# Mutating a nanobody against a transposase zinc-ribbon protein

The target is a transposase zinc-ribbon domain-containing protein from Bacteroidota, or possibly one domain of it.

Target sequence: MMDNLVLQVLYKNILTCPNCGATQPVKMLALEVRSVYQCNACKKIIQAHANECCIYCEYGEVKCPSEQVKWN

The binder is a nanobody (VHH), which starts as: EVQLVESGGGVVQPGRSLRLSCAASGFTLSNHIIHWVRQAPGKGLEWIGNIGRSGRANYNPSLKSLVTISRDDSTNTLYLQMNSLRAEDTAIYYCARISVLEEYFAYWGKGTLVTVSS

Predicted structure:
């Protein structure tokens, strides 16, 4: 069964820190791949796990732009 | 419609364990990050932890040894296991999903009350 891509690609995200739970709004770029970000609240540097696509896919409410458009 | 319904709360003695449930409808849990939070009487909200889309859980460091978050995808249900309960664990417990489209809102259940009392 094809996935339905009904919506436009979302470029805003909300990251949740795995250490302290603080959320932070972020903007994503279409071709950007990010493996790390800094939590604004606790200041820890958060790295995506090796088996995850990126910090957006792992800690964000939506996947990164390129993952949003993939067919399953 | 998106709904989250917490259950499993009640009165428990200190030192005992309790498992809370969060039943989701209107969406698939494994497509979202879902959080457990709590609010003790007279206090603000405290983040307990979450579970990511891949099933990896993350925890508030102060609670990490006491709680476990898990998800059953076949029943679309999230769990919070709490061990060695203390009086300070008395709170209303909520599961929540953040809406990125509105940036300010989460989808919340009505909560389930846990009272730890002798």
């Amino acid at each position: 069964m094809m996935d339905n891509l009904v919506l436009q690609v979302l470029y805003k995200n909300i990251l949740t820190c795995p250490n302290c739970g603080a959320t932070q709004p972020v903007k994503m770029l279409a071709l950007e791949v990010r493996s790390v970000y800094q939590c604004n609240a606790c200041k820890k540097i958060i790295q995506a796990h090796a088996n995850e696509c990126c910090i957006y896919c792992e800690y964000g409410e939506v996947k990164c732009p390129s993952e949003q458009v993939k067919w399953n | 419609e998106v709904q989250l319904v917490e259950s499993g709360g009640g009165v428990v003695q200190p030192g005992r364990s309790l498992r809370l449930s969060c039943a989701a409808s209107g969406f698939t849990l494994s497509n979202h990050i879902i959080h457990w939070v709590r609010q003790a009487p007279g206090k603000g909200l405290e983040w307990i932890g979450n579970i990511g889309r891949s099933g990896r859980a993350n925890y508030n460091p102060s609670l990490k040894s006491l709680v476990t978050i898990s998800r059953d995808d076949s029943t679309n249900t999230l769990y919070l296991q709490m061990n060695s309960l203390r009086a300070e664990d008395t709170a209303i417990y909520y599961c929540a999903r953040i809406s990125v489209l509105e940036e300010y809102f989460a989808y919340w259940g009505k909560g389930t009350l846990v009272t730890v009392s002798s």

The site spans two stretches of the target, Leu10 to Pro25 in strands and loops, and His49 to Lys63 in loops and a short helix. Numbering runs sequentially along each chain and follows no antibody scheme.

All structures and binding effects here are computed, not measured. Each variant is made from the current lead, initially the starting design, and its mutations carry forward only if predicted binding improves.

## I98P

The I98P variant is predicted to bind better than the starting design: agree or disagree? Disagree; it is predicted to bind worse.

Ile98, in the binder's CDR3, rests against target Glu61. With proline there, no reliable bound arrangement emerges. Proline may remove useful packing, constrain the loop's backbone, or both.

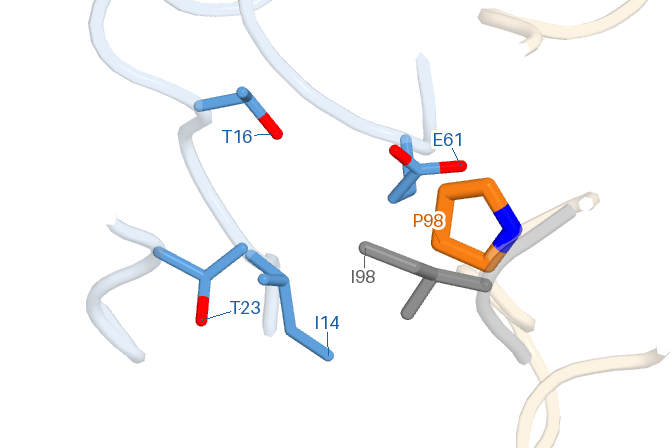
I98P is laid onto the earlier pose, with the old side chain in gray, the new one in orange, and target Ile14, Thr16, Thr23 and Glu61 in blue. The close-ups each come from a single predicted structure, whose polar contacts are dashed; a bond that most other predictions lack is treated as absent in the text.

## I33H/R56H/N58W/E103Y

Is it true that I33H/R56H/N58W/E103Y and the current lead bind about equally in the model? No; the variant is predicted to bind worse.

In the lead, CDR1 Ile33 lies against target Tyr59 and Gly60, and CDR2 Asn58 against target Pro18. CDR2 Arg56 forms salt bridges with target Glu52 and Glu58, as CDR3 Glu103 does with target Lys12. The variant cannot be placed with confidence. Losing charge pairs is a plausible cause, but no single mutation can be blamed.

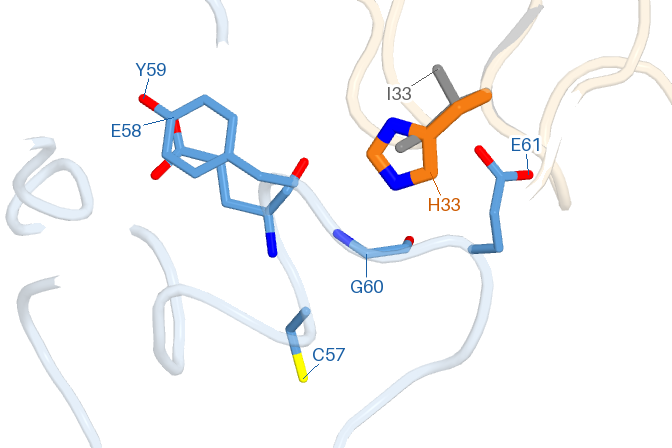
I33H is laid onto the earlier pose beside target Cys57 through Glu61.

## G52L

Does the G52L variant gain or lose affinity for the target? It gains predicted affinity and becomes the current lead.

Gly52 in CDR2 has no steady target contact, whereas leucine reaches target Tyr59. Nearby, binder Arg56 trades its hydrogen bond with target Asn51 for one with His49, and binder Ser54 loses its bond to target Glu52. The added nonpolar contact with tyrosine probably outweighs these losses.

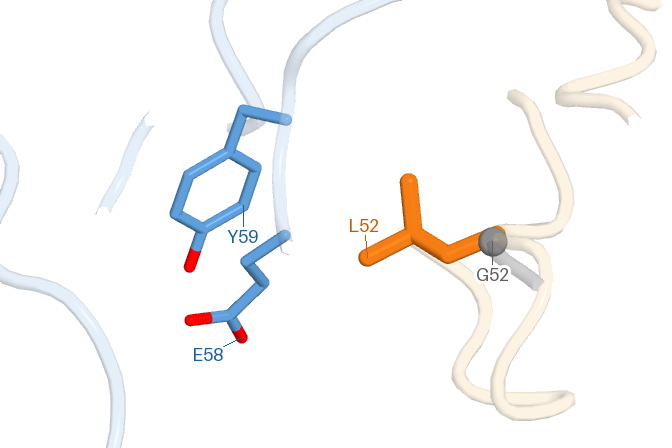
G52L is shown with target Glu58 and Tyr59.

## R56L

Does R56L weaken or strengthen the association with the target? It is predicted to weaken it.

The lead's Arg56 lies against target His49, hydrogen-bonds to it, and forms a salt bridge with target Glu58. Leucine offers neither charge nor a side-chain hydrogen bond, which may be why the variant has no dependable pose.

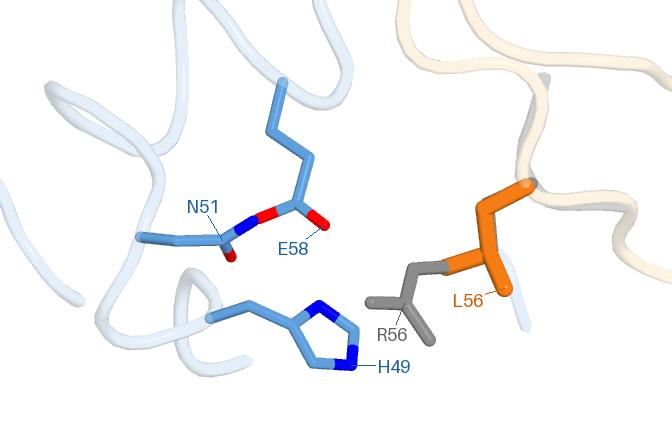
R56L appears beside target His49, Asn51 and Glu58.

## I98S

Does I98S affect how the nanobody binds? It seems to: modelled binding weakens.

A small polar side chain replaces the CDR3 isoleucine that meets target Glu61, and the binder's placement becomes uncertain. Since proline also fares worse here, isoleucine's nonpolar bulk and shape probably matter.

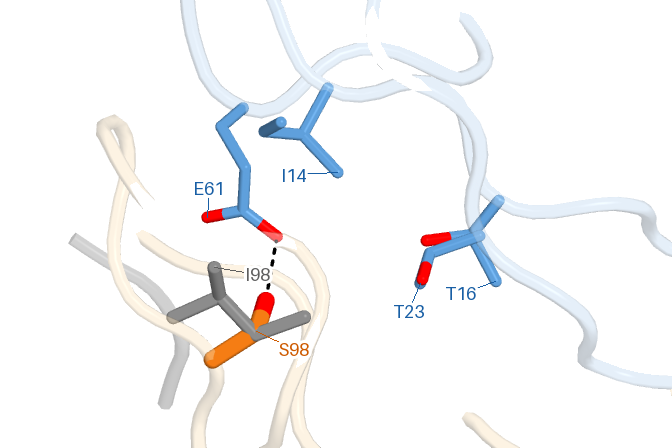
I98S is drawn with target Ile14, Thr16, Thr23 and Glu61.

## R53F

Where does R53F stand relative to the current lead? It falls behind in predicted binding.

Arg53 in CDR2 hydrogen-bonds to the target backbone at Cys57, Gly60 and Glu61. Phenylalanine is also large, but its ring cannot donate such bonds, a likely reason that no convincing complex emerges.

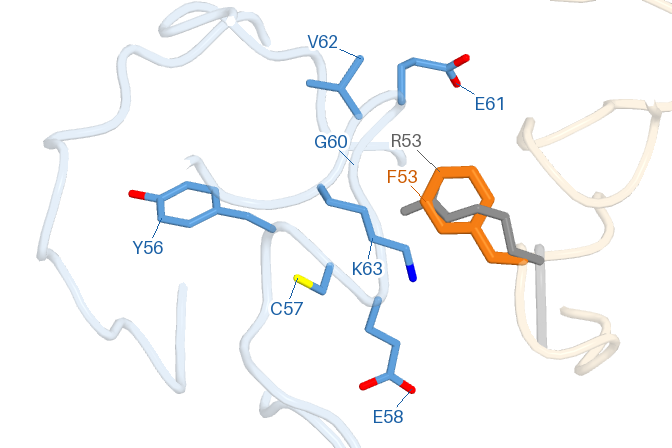
R53F is shown with target Tyr56, Cys57, Gly60 and Glu61 among its neighbors.

## N50S

N50S is predicted to be a better binder than the current lead: agree or disagree? Disagree; the two come out about equal, so Asn50 stays.

At this CDR2 position, both asparagine and serine only graze target Thr16. Binder Ile33 gains contact with target Thr16 but leaves Tyr59. Binder Arg56 loses its hydrogen bond to target His49, and binder Pro61 its contact with target Asn19. These shifts appear to have little net effect.

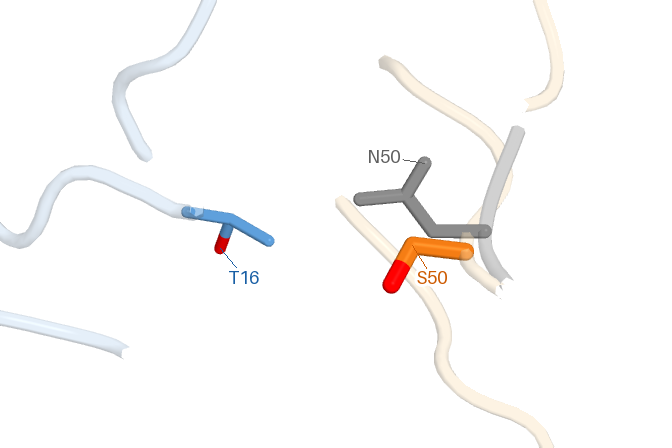
N50S appears next to target Thr16.

## R53K

True or false: R53K and the current lead are expected to bind about equally? False; the variant is predicted to bind far worse.

Lysine keeps the positive charge at this CDR2 position, yet yields no trustworthy pose. Charge alone seems insufficient. Arginine's flat guanidinium group can span several backbone carbonyls in a way that lysine's compact amino group may not.

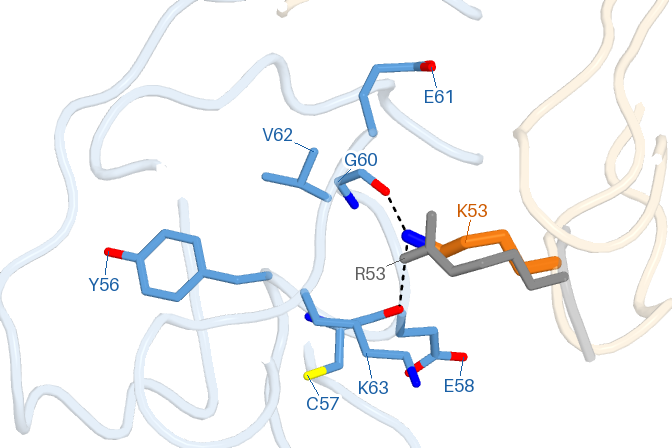
R53K is drawn near target residues including Cys57, Gly60 and Glu61.

## R53L

Does R53L gain or lose affinity? It loses a great deal of predicted affinity.

Leucine is shorter than the binder's Arg53, and its side chain cannot hydrogen-bond to the target backbone. The bound arrangement is unresolved, but a nonpolar group would presumably leave those carbonyls without a partner.

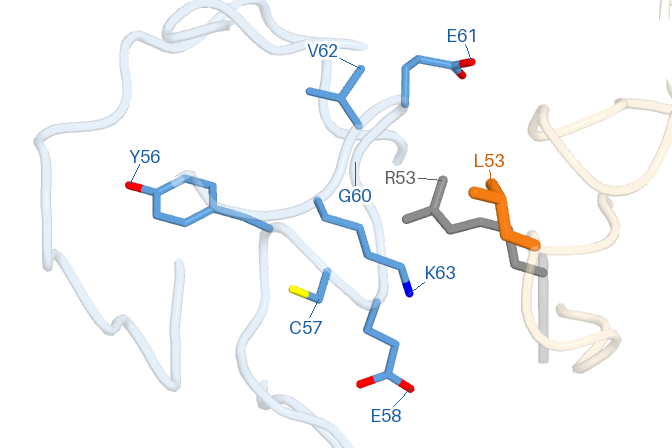
R53L is shown with nearby target residues, including Cys57, Gly60 and Glu61.

## I33T

Does I33T strengthen or weaken the association? It greatly weakens the computed association.

Ile33 in CDR1 sits against target Tyr59 and Gly60. Threonine is similarly branched but smaller and polar, and the variant cannot be positioned reliably. This patch seems to favor a fuller nonpolar side chain.

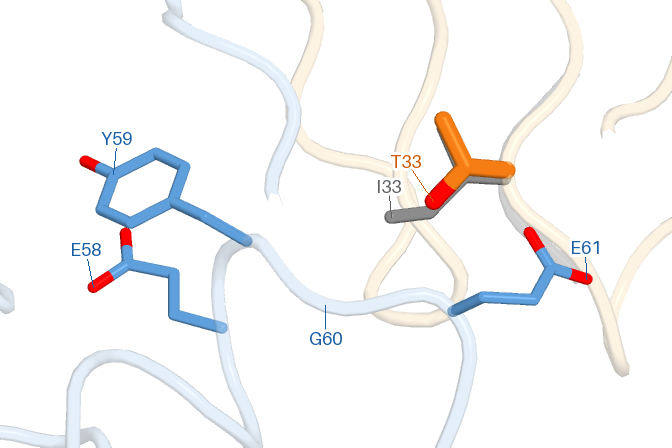
I33T appears with target Glu58, Tyr59, Gly60 and Glu61.

## I33Q/N58Y/Y59N/I98N

Does I33Q/N58Y/Y59N/I98N affect binding? It seems to: predicted binding weakens sharply.

In the lead, Ile33 meets target Tyr59 and Gly60, Asn58 meets target Pro18, and Ile98 meets target Glu61. The binder's own Tyr59, in CDR2, just brushes target Pro18 and Asn19. The variant has no clear pose. Making both isoleucines polar echoes I33T and I98S, though each mutation's share is unknown.

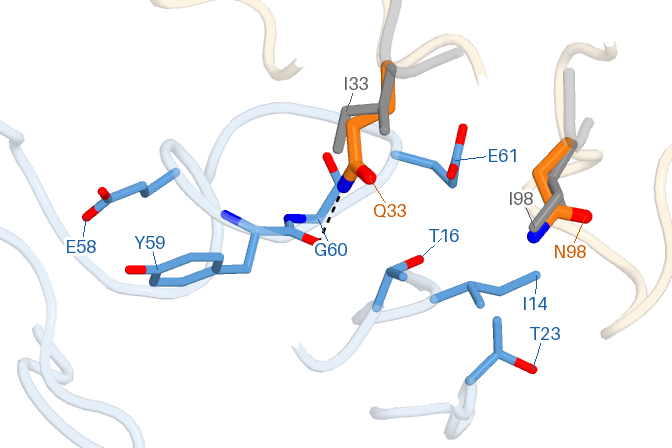
I33Q and I98N are shown with target Ile14, Thr16, Thr23 and Glu58 through Glu61.

## R53N

Where does R53N stand against the current lead? It is far behind in predicted binding.

Asparagine can donate hydrogen bonds, but it is probably too short to reach the target backbone as binder Arg53 does. No credible complex emerges. Taken together, the replacements here suggest a need for arginine's combination of reach and bonding geometry.

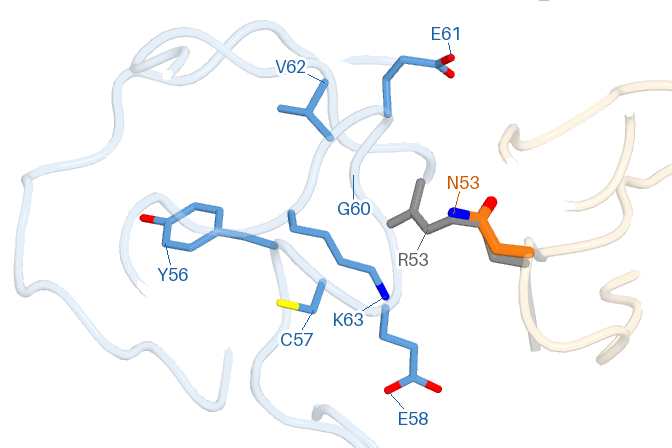
R53N is drawn among target residues including Cys57, Gly60 and Glu61.

## H35Q

H35Q is expected to bind better than the current lead: agree or disagree? Disagree; it is predicted to bind worse.

In the lead, CDR1 His35 touches target Thr16 and hydrogen-bonds to target Glu61. Glutamine bonds to the backbone of target Gly21 instead. Binder Ile33 picks up target Thr16, but binder Pro61 and Ile98 lose target Asn19 and Glu61, respectively. The new contacts apparently fail to make up for the old.

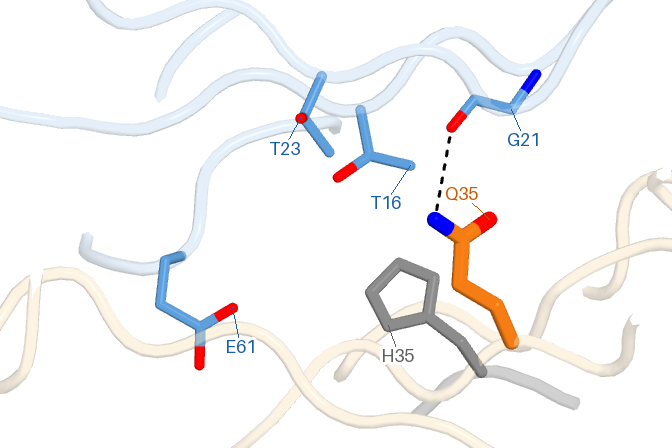
H35Q appears with target Thr16, Gly21, Thr23 and Glu61.

## E102L

Is it true that E102L and the current lead bind about equally in the model? No; the variant is predicted to bind better, and E102L joins G52L in the lead.

Neither glutamate nor leucine at this CDR3 position keeps steady contact with the target, so the contacts do not explain the gain. An indirect effect through charge or loop shape is possible.

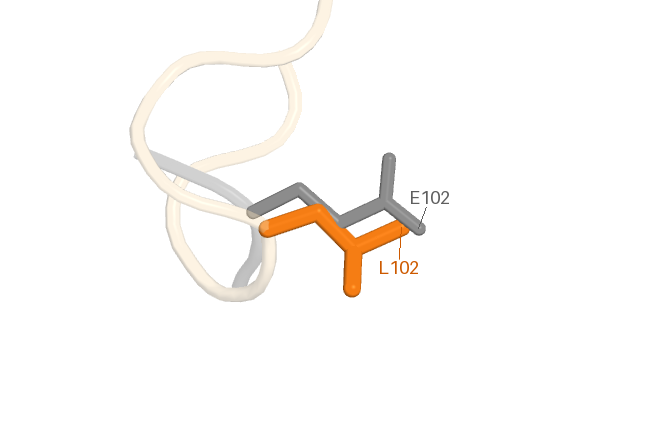
E102L is shown with no target residue close enough to draw.

## H35T

Does H35T gain or lose affinity? Its predicted affinity drops steeply.

Threonine is shorter than the CDR1 histidine that reaches target Thr16 and Glu61, and the variant's placement is uncertain. As glutamine also falls short, the ring's fit may matter more than polarity alone.

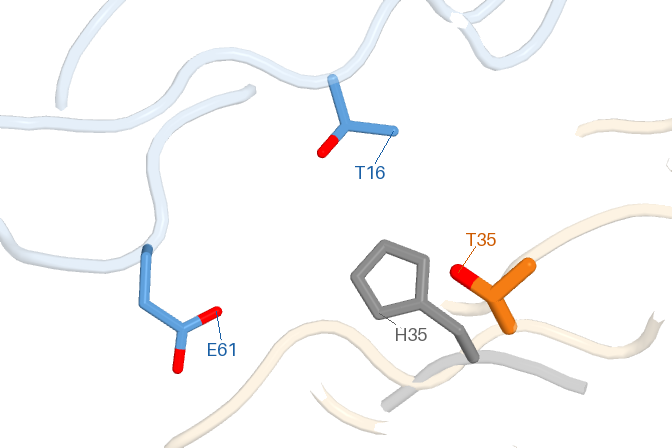
H35T is drawn beside target Thr16 and Glu61.

## L29I/V100L/Y104R/F105Y

Does L29I/V100L/Y104R/F105Y weaken or strengthen the association? It is predicted to strengthen it, and all four mutations carry forward.

In CDR3, Val100 contacts target Lys12, Asn13, Glu61 and Val62; leucine exchanges Glu61 for Ile14 and keeps the rest. Binder Tyr104 skims target Ile14, while Arg104 has no lasting contact. Neither do CDR1 position 29 and CDR3 position 105, before or after.

Elsewhere, binder Glu103 gains contact with target Pro25, binder His35 loses its hydrogen bond to target Glu61, and binder Arg53 no longer touches target Lys63. Better nonpolar packing around CDR3 may help, but the gain belongs to the set as a whole.

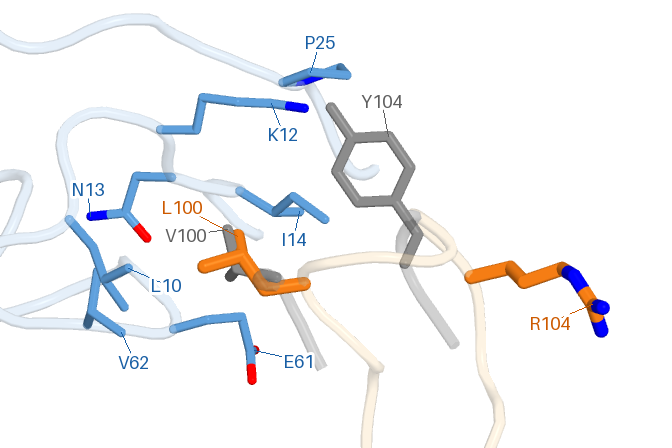
V100L and Y104R are shown with target residues including Lys12, Asn13, Ile14, Pro25 and Val62.

## The resulting design

The best design overall is L29I/G52L/V100L/E102L/Y104R/F105Y. It is predicted to bind far better than the start, with a confidently modelled interface.

Its sequence is: EVQLVESGGGVVQPGRSLRLSCAASGFTISNHIIHWVRQAPGKGLEWIGNILRSGRANYNPSLKSLVTISRDDSTNTLYLQMNSLRAEDTAIYYCARISLLLERYAYWGKGTLVTVSS

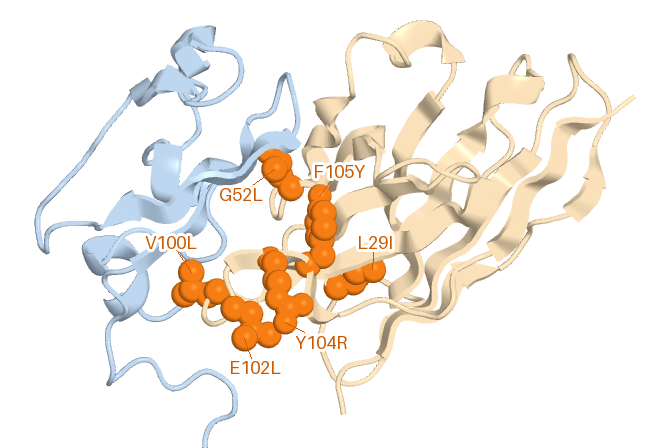
The whole final complex shows the target in pale blue, the binder in pale orange, and side chains that differ from the start as orange spheres.

## What this target wants from a binder

The predictions favor arginine at binder position 53, bonding to the target backbone at Cys57, Gly60 and Glu61, and at position 56, engaging target His49 and Glu58. They also favor substantial nonpolar side chains: Ile33 and Leu52 against target Tyr59, and Ile98 against target Glu61. Histidine is preferred at binder position 35, beside target Thr16.

Leucine is favored over glutamate at binder position 102 despite making no steady contact, while Leu100 is supported only as part of a group. Binder Glu103 keeps its salt bridge to target Lys12, and binder Trp47, Asn58 and Pro61 cover target Pro18 through Gly21, though none of these is tested alone.

The predictions argue against replacing Arg53, even with lysine, making position 56 nonpolar, exchanging His35 for glutamine or threonine, and putting smaller or polar side chains in place of Ile33 or Ile98.